# Reshaping a minibinder for a bacterial NADH dehydrogenase

The target is an NADH dehydrogenase from Synergistaceae, or possibly one domain of it: MSVAVKICIGTYCHLRGAYNVLQLFQHEIEERDLHDKIEISGSFCMGHCENGVSVEVDGKIYSVSPESAREFFEGTILKRL

The starting design is an 89-residue minibinder: NHNHNHNHLRYKLTFEPEAVEEMMAHGDAASLEPLREPVVMTSARDARRFLARVRRIRRANAKSPIVAAKLDTAIDFLERLVGMYEAMD

Folding the sequences together gives this model.
């Protein structure tokens, strides 16, 4: 029913802006009233985020930056609704 | 906060099983066991409660640099999350 989005918040992802990605996703969810359609979670992982923040959407892992987070939300997360 | 419709961020936070097992291998496994369970937060109060729990576990593992470093990352994130919730209120 809902789309599961998990954001990695390990040491490297934290330094690369995991909080900022989360904040942007939450802003988009609130603006679009998608609280019941998108489940956001965070994972304190071992850190494997060489090129950005690791974001898992329904089991598939992507690399997302704060600068690309809106495009990712619109292009990947919204398409799974 | 003048709107009665509080659509606060709902976060489900977990530690990856592999991360918990690594910490348990280098720290006090009994104190770390609760980190296996996900925590759902919907308010600043929930976030402050979880932050306090993680801080207590961090103190119990102060002698392990590996555990301390991982929990310090979690603590810093949780401090920011508390701030985000408080700004919503």
């Amino acid at each position: 029913m809902s789309v599961a989005v998990k954001i990695c918040i390990g040491t490297y992802c934290h330094l690369r802006g995991a909080y900022n990605v989360l904040q942007l996703f939450q802003h988009e969810i609130e603006e679009r009233d998608l609280h019941d359609k998108i489940e956001i979670s965070g994972s304190f992982c071992m850190g494997h985020c060489e090129n950005g923040v690791s974001v898992e959407v329904d089991g598939k892992i992507y690399s997302v930056s704060p600068e690309s987070a809106r495009e990712f939300f619109e292009g990947t997360i919204l398409k799974r609704l | 906060n003048h709107n009665h419709n509080h659509n606060h961020l709902r976060y489900k936070l977990t530690f990856e099983p592999e991360a918990v097992e690594e910490m348990m291998a280098h720290g006090d496994a009994a104190s770390l066991e609760p980190l296996r369970e996900p925590v759902v937060m919907t308010s600043a109060r929930d976030a402050r409660r979880f932050l306090a729990r993680v801080r207590r576990i961090r103190r119990a593992n102060a002698k392990s640099p590996i555990v301390a470093a991982k929990l310090d990352t979690a603590i810093d994130f949780l401090e920011r999350l508390v701030g985000m919730y408080e700004a919503m209120d």

The site centres on a target strand running from Ile40 to Phe44, which pairs with the binder's first strand through backbone hydrogen bonds. At one end, the target's Lys6, Cys45 and Met46 meet a binder loop and the start of its first helix. Alongside, the binder's fourth helix lies against a target surface that includes Ile9, Tyr19 and Leu22.

Each mutant is built on the best design so far, called the parent sequence, and compared with it. All structures and outcomes here are computed predictions, untested by experiment.

## 1. E16I/R80L

The binder's loop residue Glu16 forms a salt bridge with target Lys6, hydrogen-bonds to Ser43 and touches Cys45. Arg80, in the binder's fourth helix, rests on target His14 and Tyr19.

The modelled interaction holds steady, and the parent sequence stays. Ile16 touches target Phe44 and Cys45 and makes a backbone hydrogen bond to Phe44, while Leu80 meets target Leu15, Arg16 and Tyr19. New packing may offset the lost polar bonds.

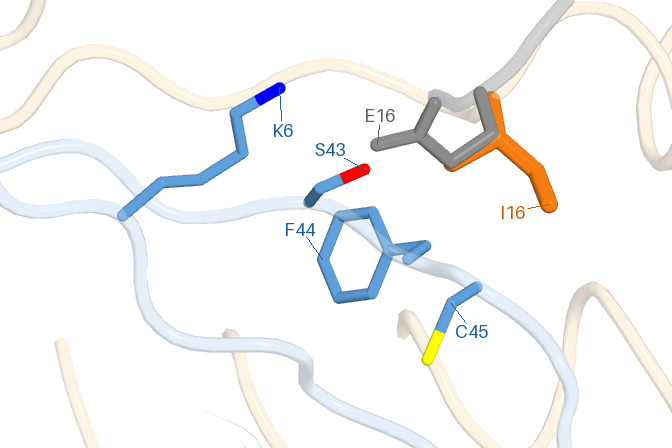
E16I, with the old side chain in gray, the new one in orange, and target Lys6, Ser43, Phe44 and Cys45 in blue. Only one of the repeated predictions is pictured each time, with dashes for its possible hydrogen bonds; the text counts only contacts that most of the models share.

## 2. F77W/R80Q

Both replacements fall in the binder's fourth helix, where Phe77 sits among target Ile9, Tyr19, Leu22 and Phe44, and Arg80 touches target His14 and Tyr19.

The pair weakens the modelled interaction and is dropped. No reliable bound structure emerges, so contacts cannot explain the result, though tryptophan may be too bulky here.

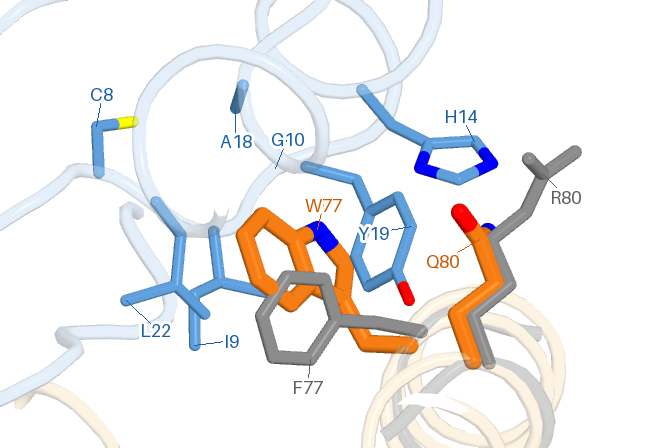
F77W/R80Q near target Ile9, His14, Tyr19 and Leu22.

## 3. N7H/F50Y

Binder Asn7, in a loop, touches target His35 and makes a backbone hydrogen bond to it. Phe50, in the binder's third helix, only grazes target Phe44.

There is little change in the modelled interaction, so neither replacement is kept. His7 retains the contact without the hydrogen bond, and Tyr50 remains marginal. Both positions seem peripheral.

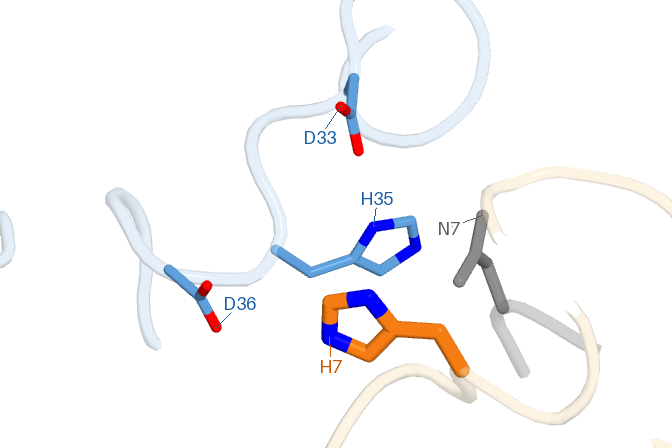
N7H beside target Asp33, His35 and Asp36.

## 4. F77M

Flexible methionine replaces the binder ring that lies against target Ile9, Tyr19, Leu22 and Phe44.

The modelled interaction is about as strong as before, and Phe77 stays. Met77 touches target Ile9, Ala18 and Tyr19, while binder Tyr11 gains contact with target Ser41 and Gly42. This patch apparently accepts a similarly sized hydrophobic side chain without a ring.

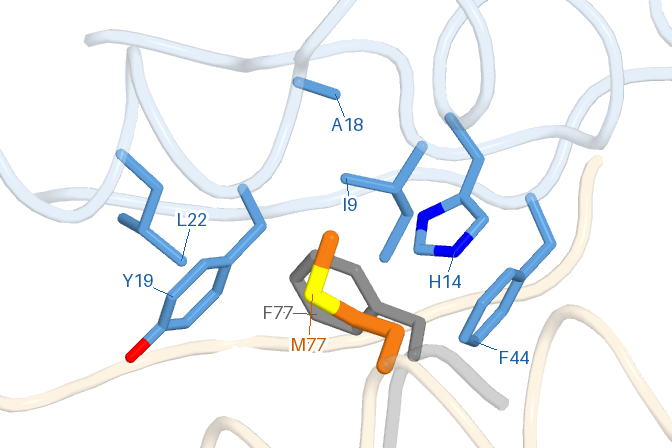
F77M among target Ile9, Ala18, Tyr19, Leu22 and Phe44.

## 5. Y11F/F15Y

On the binder's strand, Tyr11 contacts target Leu22 and Ile40, and Phe15 contacts target Phe44. One ring loses a hydroxyl and the other gains one.

The modelled interaction gets much stronger, and this mutant becomes the parent sequence. Phe11 keeps its partners and adds target Ser41 and Gly42, while Tyr15 stays on Phe44. Binder Met88 now reaches target Gln26, although binder Arg10 loses its salt bridge to Glu39 and binder Phe77 leaves Phe44. A nonpolar ring may suit the greasy surroundings of position 11, but either replacement could account for the gain.

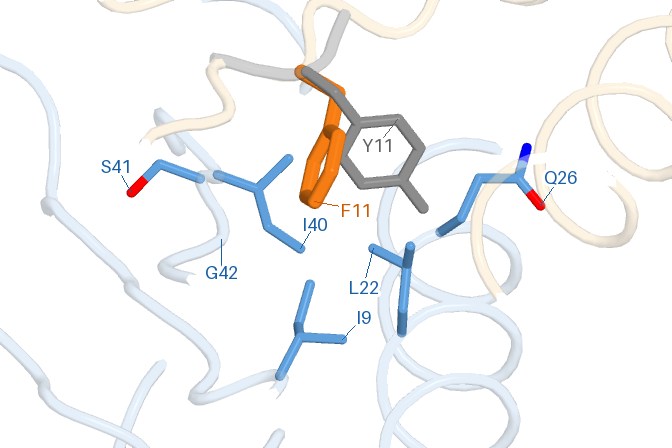
Y11F with target Leu22, Ile40, Ser41 and Gly42.

## 6. E16Y/A19V/T73S/A74G

Binder Glu16 bonds to target Lys6, Ser43 and the Phe44 backbone, and Ala19, in the binder's first helix, touches target Met46. In the fourth helix, Thr73 and Ala74 touch target His14 and Phe44, respectively.

Together they strengthen the modelled interaction, and all are carried forward. Tyr16 loses the salt bridge and the Ser43 hydrogen bond, while Val19 spans target Cys45 and Met46. Ser73 hydrogen-bonds to the backbone of target Thr11, Gly74 hardly reaches Phe44, and binder Asp76 releases target His14. The added packing or the new hydrogen bond may outweigh the losses, but their shares cannot be separated.

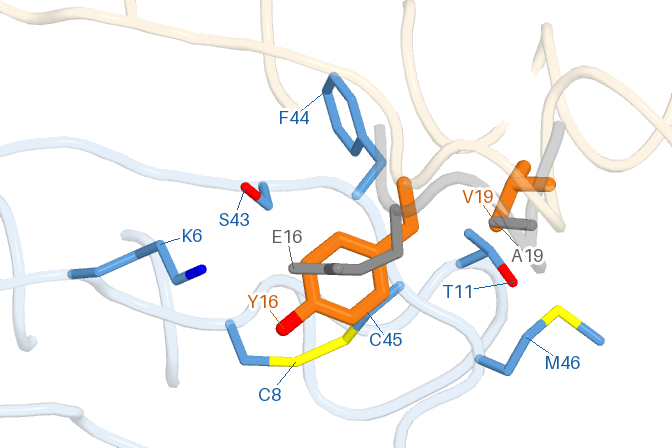
E16Y/A19V near target Lys6, Ser43, Cys45 and Met46.

## 7. L9F/Y15F/Y16F/F77Y

The binder's loop residue Leu9 touches target Gln26 and Ile40, while Tyr15 and Tyr16 lie along target Ser43 to Cys45. Binder Phe77 meets target Ile9, Leu15, Tyr19 and Phe44.

This combination makes the modelled interaction much weaker and is discarded. The binder cannot be placed with confidence, leaving the cause uncertain. One possibility is the cost of burying the Tyr77 hydroxyl in a hydrophobic patch.

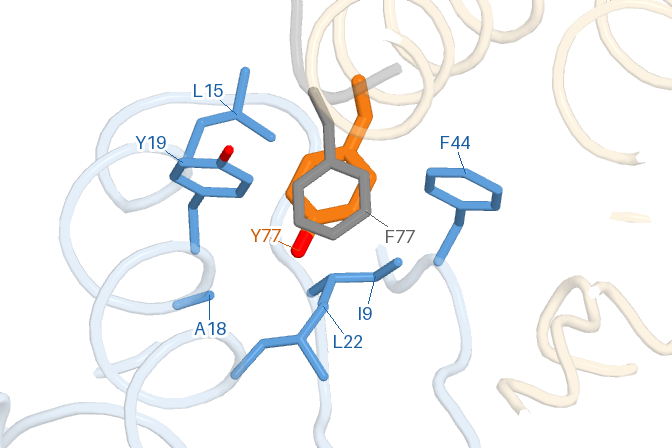
F77Y among target Ile9, Leu15, Tyr19, Leu22 and Phe44.

## 8. Y16E

Binder Tyr16 rests on target Ser43 and Cys45 and pairs its backbone with Phe44. This replacement restores the starting glutamate.

The modelled interaction grows stronger, giving a new parent sequence. Glu16 recovers the salt bridge to target Lys6 and the hydrogen bond to Ser43, which probably explains the gain. Mutant 6 therefore seems to have improved despite its tyrosine: a helpful group of replacements can conceal a costly member.

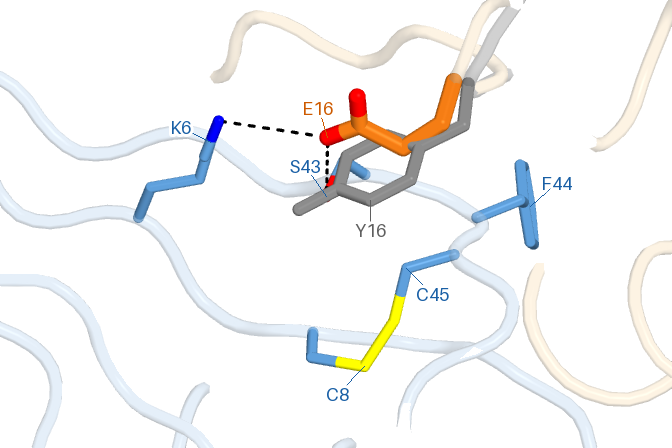
Y16E facing target Lys6, Ser43, Phe44 and Cys45.

## 9. F11A

Binder Phe11 covers target Leu22, Ile40, Ser41 and Gly42. Alanine shortens it to a methyl group.

A much weaker modelled interaction results, so Phe11 stays. Ala11 only brushes target Ile40, and binder Leu13 and Met84 lose contact with target Phe44 and Leu22, respectively. The ring appears to be an anchor, filling space between the target's helix and strand and steadying nearby packing.

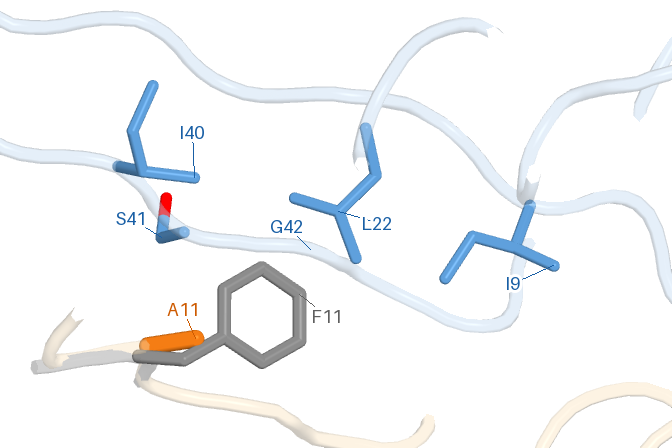
F11A beside target Leu22, Ile40, Ser41 and Gly42.

## 10. Y15F/V19A

Two binder positions return to their starting residues: Tyr15, which lies on target Phe44, and Val19, which touches target Cys45 and Met46.

The modelled interaction weakens sharply, and the parent sequence stands. Phe15 still meets Phe44, but Ala19 reaches only Met46, and binder Thr14 comes away from target Ser43. The missing hydroxyl, the smaller side chain at 19, or both may be responsible.

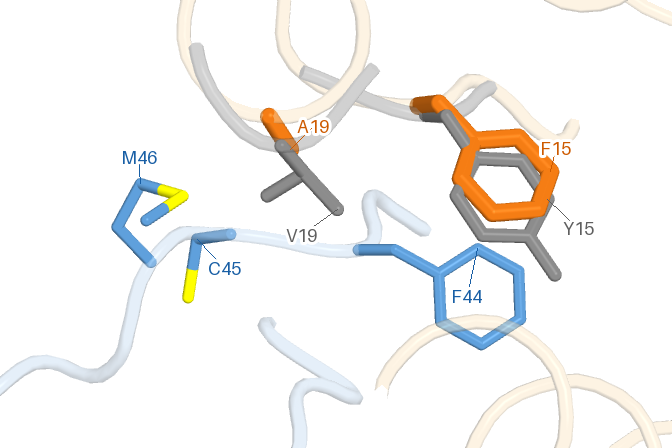
Y15F/V19A with target Phe44, Cys45 and Met46.

## 11. K12T/T14S/V19D/E22K

Binder Lys12 and Thr14 pair with the target strand and rest on its Ser41 and Ser43, respectively. In the binder's first helix, Val19 contacts target Cys45 and Met46, and Glu22 skims Met46.

The modelled interaction gets weaker, and the set is rejected. Thr12 and Ser14 maintain backbone pairing but lose the packing on the serines. Asp19 touches only Met46, Lys22 finds no lasting partner, and binder Glu16 disengages from target Phe44 and Cys45. Thinner strand packing and a charge beside nonpolar side chains are both plausible costs.

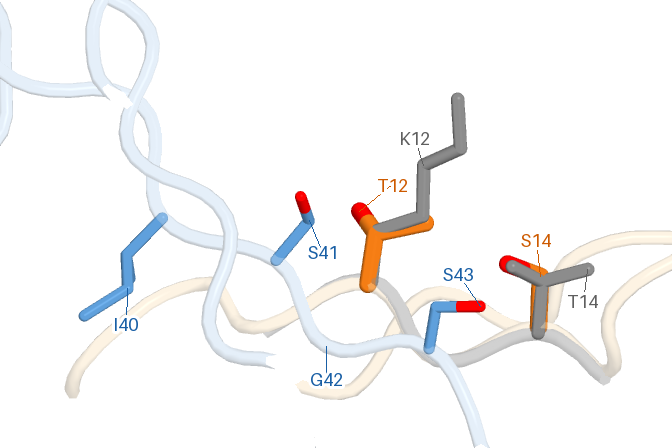
K12T/T14S along target Ile40, Ser41, Gly42 and Ser43.

## 12. Y15I/E16W

Binder Tyr15 sits against target Phe44, and its neighbour Glu16 engages target Lys6 and the stretch from Ser43 to Cys45.

With both replaced, the modelled interaction is far weaker, so the parent sequence is retained. Ile15 still touches Phe44, and Trp16 keeps hydrogen bonds to Ser43 and the Phe44 backbone but cannot form the salt bridge. Isoleucine and tyrosine at 16 gave up that bridge without so large a drop, suggesting that tryptophan's bulk or the loss of Tyr15 also matters.

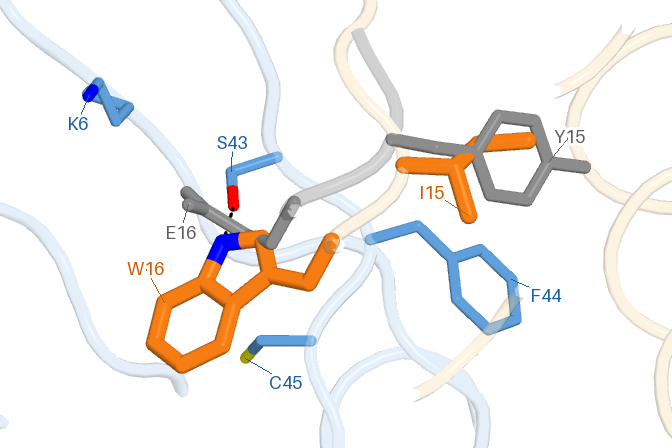
Y15I/E16W near target Lys6, Ser43, Phe44 and Cys45.

## 13. Y15F/E18K

Binder Tyr15, on target Phe44, gives up its hydroxyl. Glu18, which touches target Met46 from the binder's first helix, has its charge reversed.

The modelled interaction becomes much weaker, and neither replacement is adopted. Phe15 remains on Phe44, Lys18 makes no consistent contact, and binder Thr14 and Glu16 lose their packing against target Ser43. Y15F recurs in strongly weakened mutants, hinting that the hydroxyl matters, but it is never tested alone and the contacts show no partner for it.

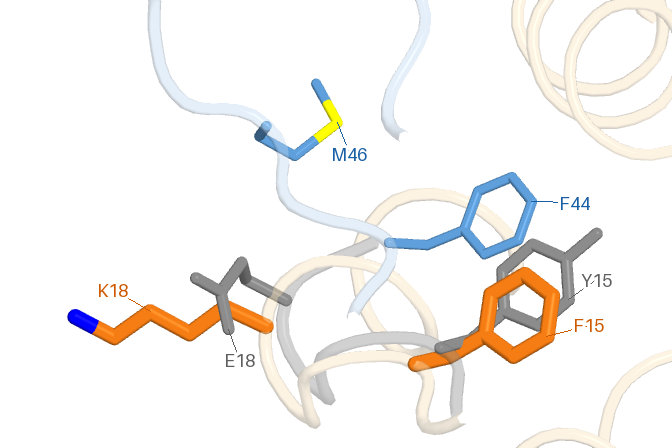
Y15F/E18K beside target Phe44 and Met46.

## 14. E18F

An aromatic ring takes the place of binder Glu18, which lies against target Met46.

This leaves the modelled interaction weaker, and Glu18 stays. Phe18 reaches target Cys45 as well as Met46, while binder Glu16 stops packing against target Phe44. The ring may disturb the adjacent binder loop, though the contacts do not settle the cause.

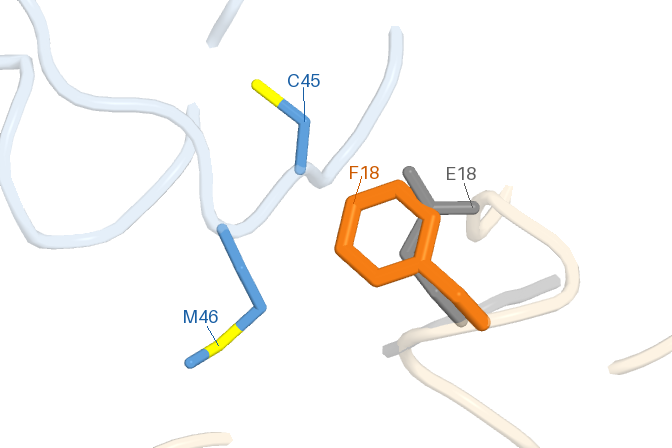
E18F next to target Cys45 and Met46.

## 15. E22V/M88T

Binder Glu22 makes only glancing contact with target Met46. Met88, at the end of the binder's fourth helix, rests on target Gln26.

The modelled interaction is essentially unchanged, and the parent sequence stays. Val22 is just as marginal, and Thr88 merely skirts target Gln26 and Glu30. These edge positions probably contribute little.

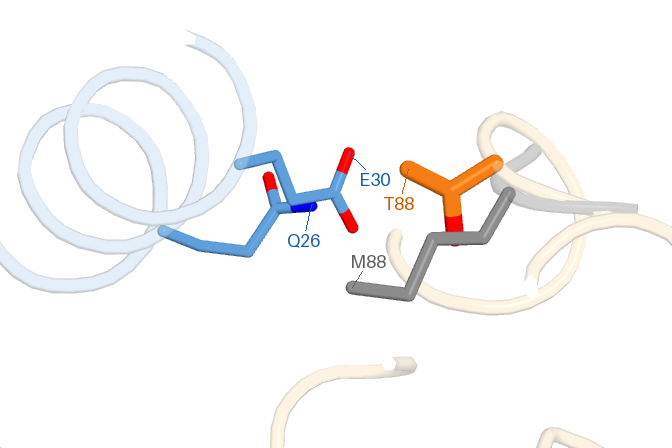
M88T near target Gln26 and Glu30.

## 16. F77W

Binder Phe77, set among target Ile9, Tyr19, Leu22 and Phe44, becomes tryptophan with no accompanying replacement.

The modelled interaction gets far weaker, so Phe77 is kept. Trp77 holds the same partners and adds target Leu15, while binder Met84 loses target Gln26. Since methionine was tolerated in an earlier parent sequence, size is a likely problem: the larger ring may shift the fourth helix.

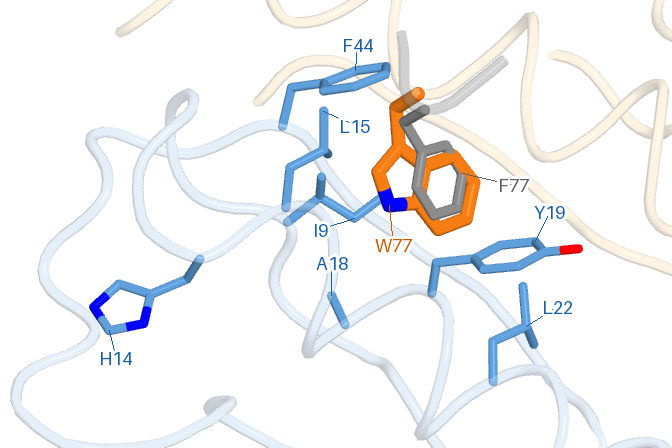
F77W among target Ile9, Leu15, Tyr19, Leu22 and Phe44.

## What this target wants from a binder

The best design is mutant 8, which carries Y11F/F15Y/A19V/T73S/A74G and has a much stronger modelled interaction than the start.

Its sequence is: NHNHNHNHLRFKLTYEPEVVEEMMAHGDAASLEPLREPVVMTSARDARRFLARVRRIRRANAKSPIVAAKLDSGIDFLERLVGMYEAMD

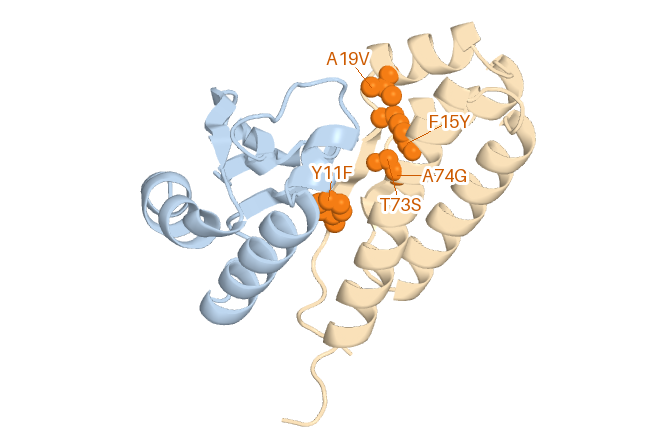
The final complex, with the target in pale blue, the binder in pale orange and side chains that differ from the start as orange spheres.

The predictions favor a binder strand whose positions 12 and 14 pair with the backbone of target Gly42 and Phe44, secured at both ends. At one end, binder position 11 wants a large hydrophobic side chain such as phenylalanine against target Leu22 and Ile40. At the other, glutamate at 16 complements target Lys6 and Ser43 and outperforms tyrosine, although isoleucine is tolerated alongside R80L. Binder position 77 suits phenylalanine or methionine against target Ile9 and Tyr19.

The predictions also favor binder Tyr15 on target Phe44 and binder Val19 on target Cys45 and Met46. That evidence comes only from combined replacements, as does the support for binder Ser73 and Gly74.

The clearest things to avoid are alanine at binder position 11, tryptophan at 77 and phenylalanine at 18. The last two touch more of the target yet weaken the modelled interaction, which suggests that this site rewards a side chain that fits over one that simply reaches further.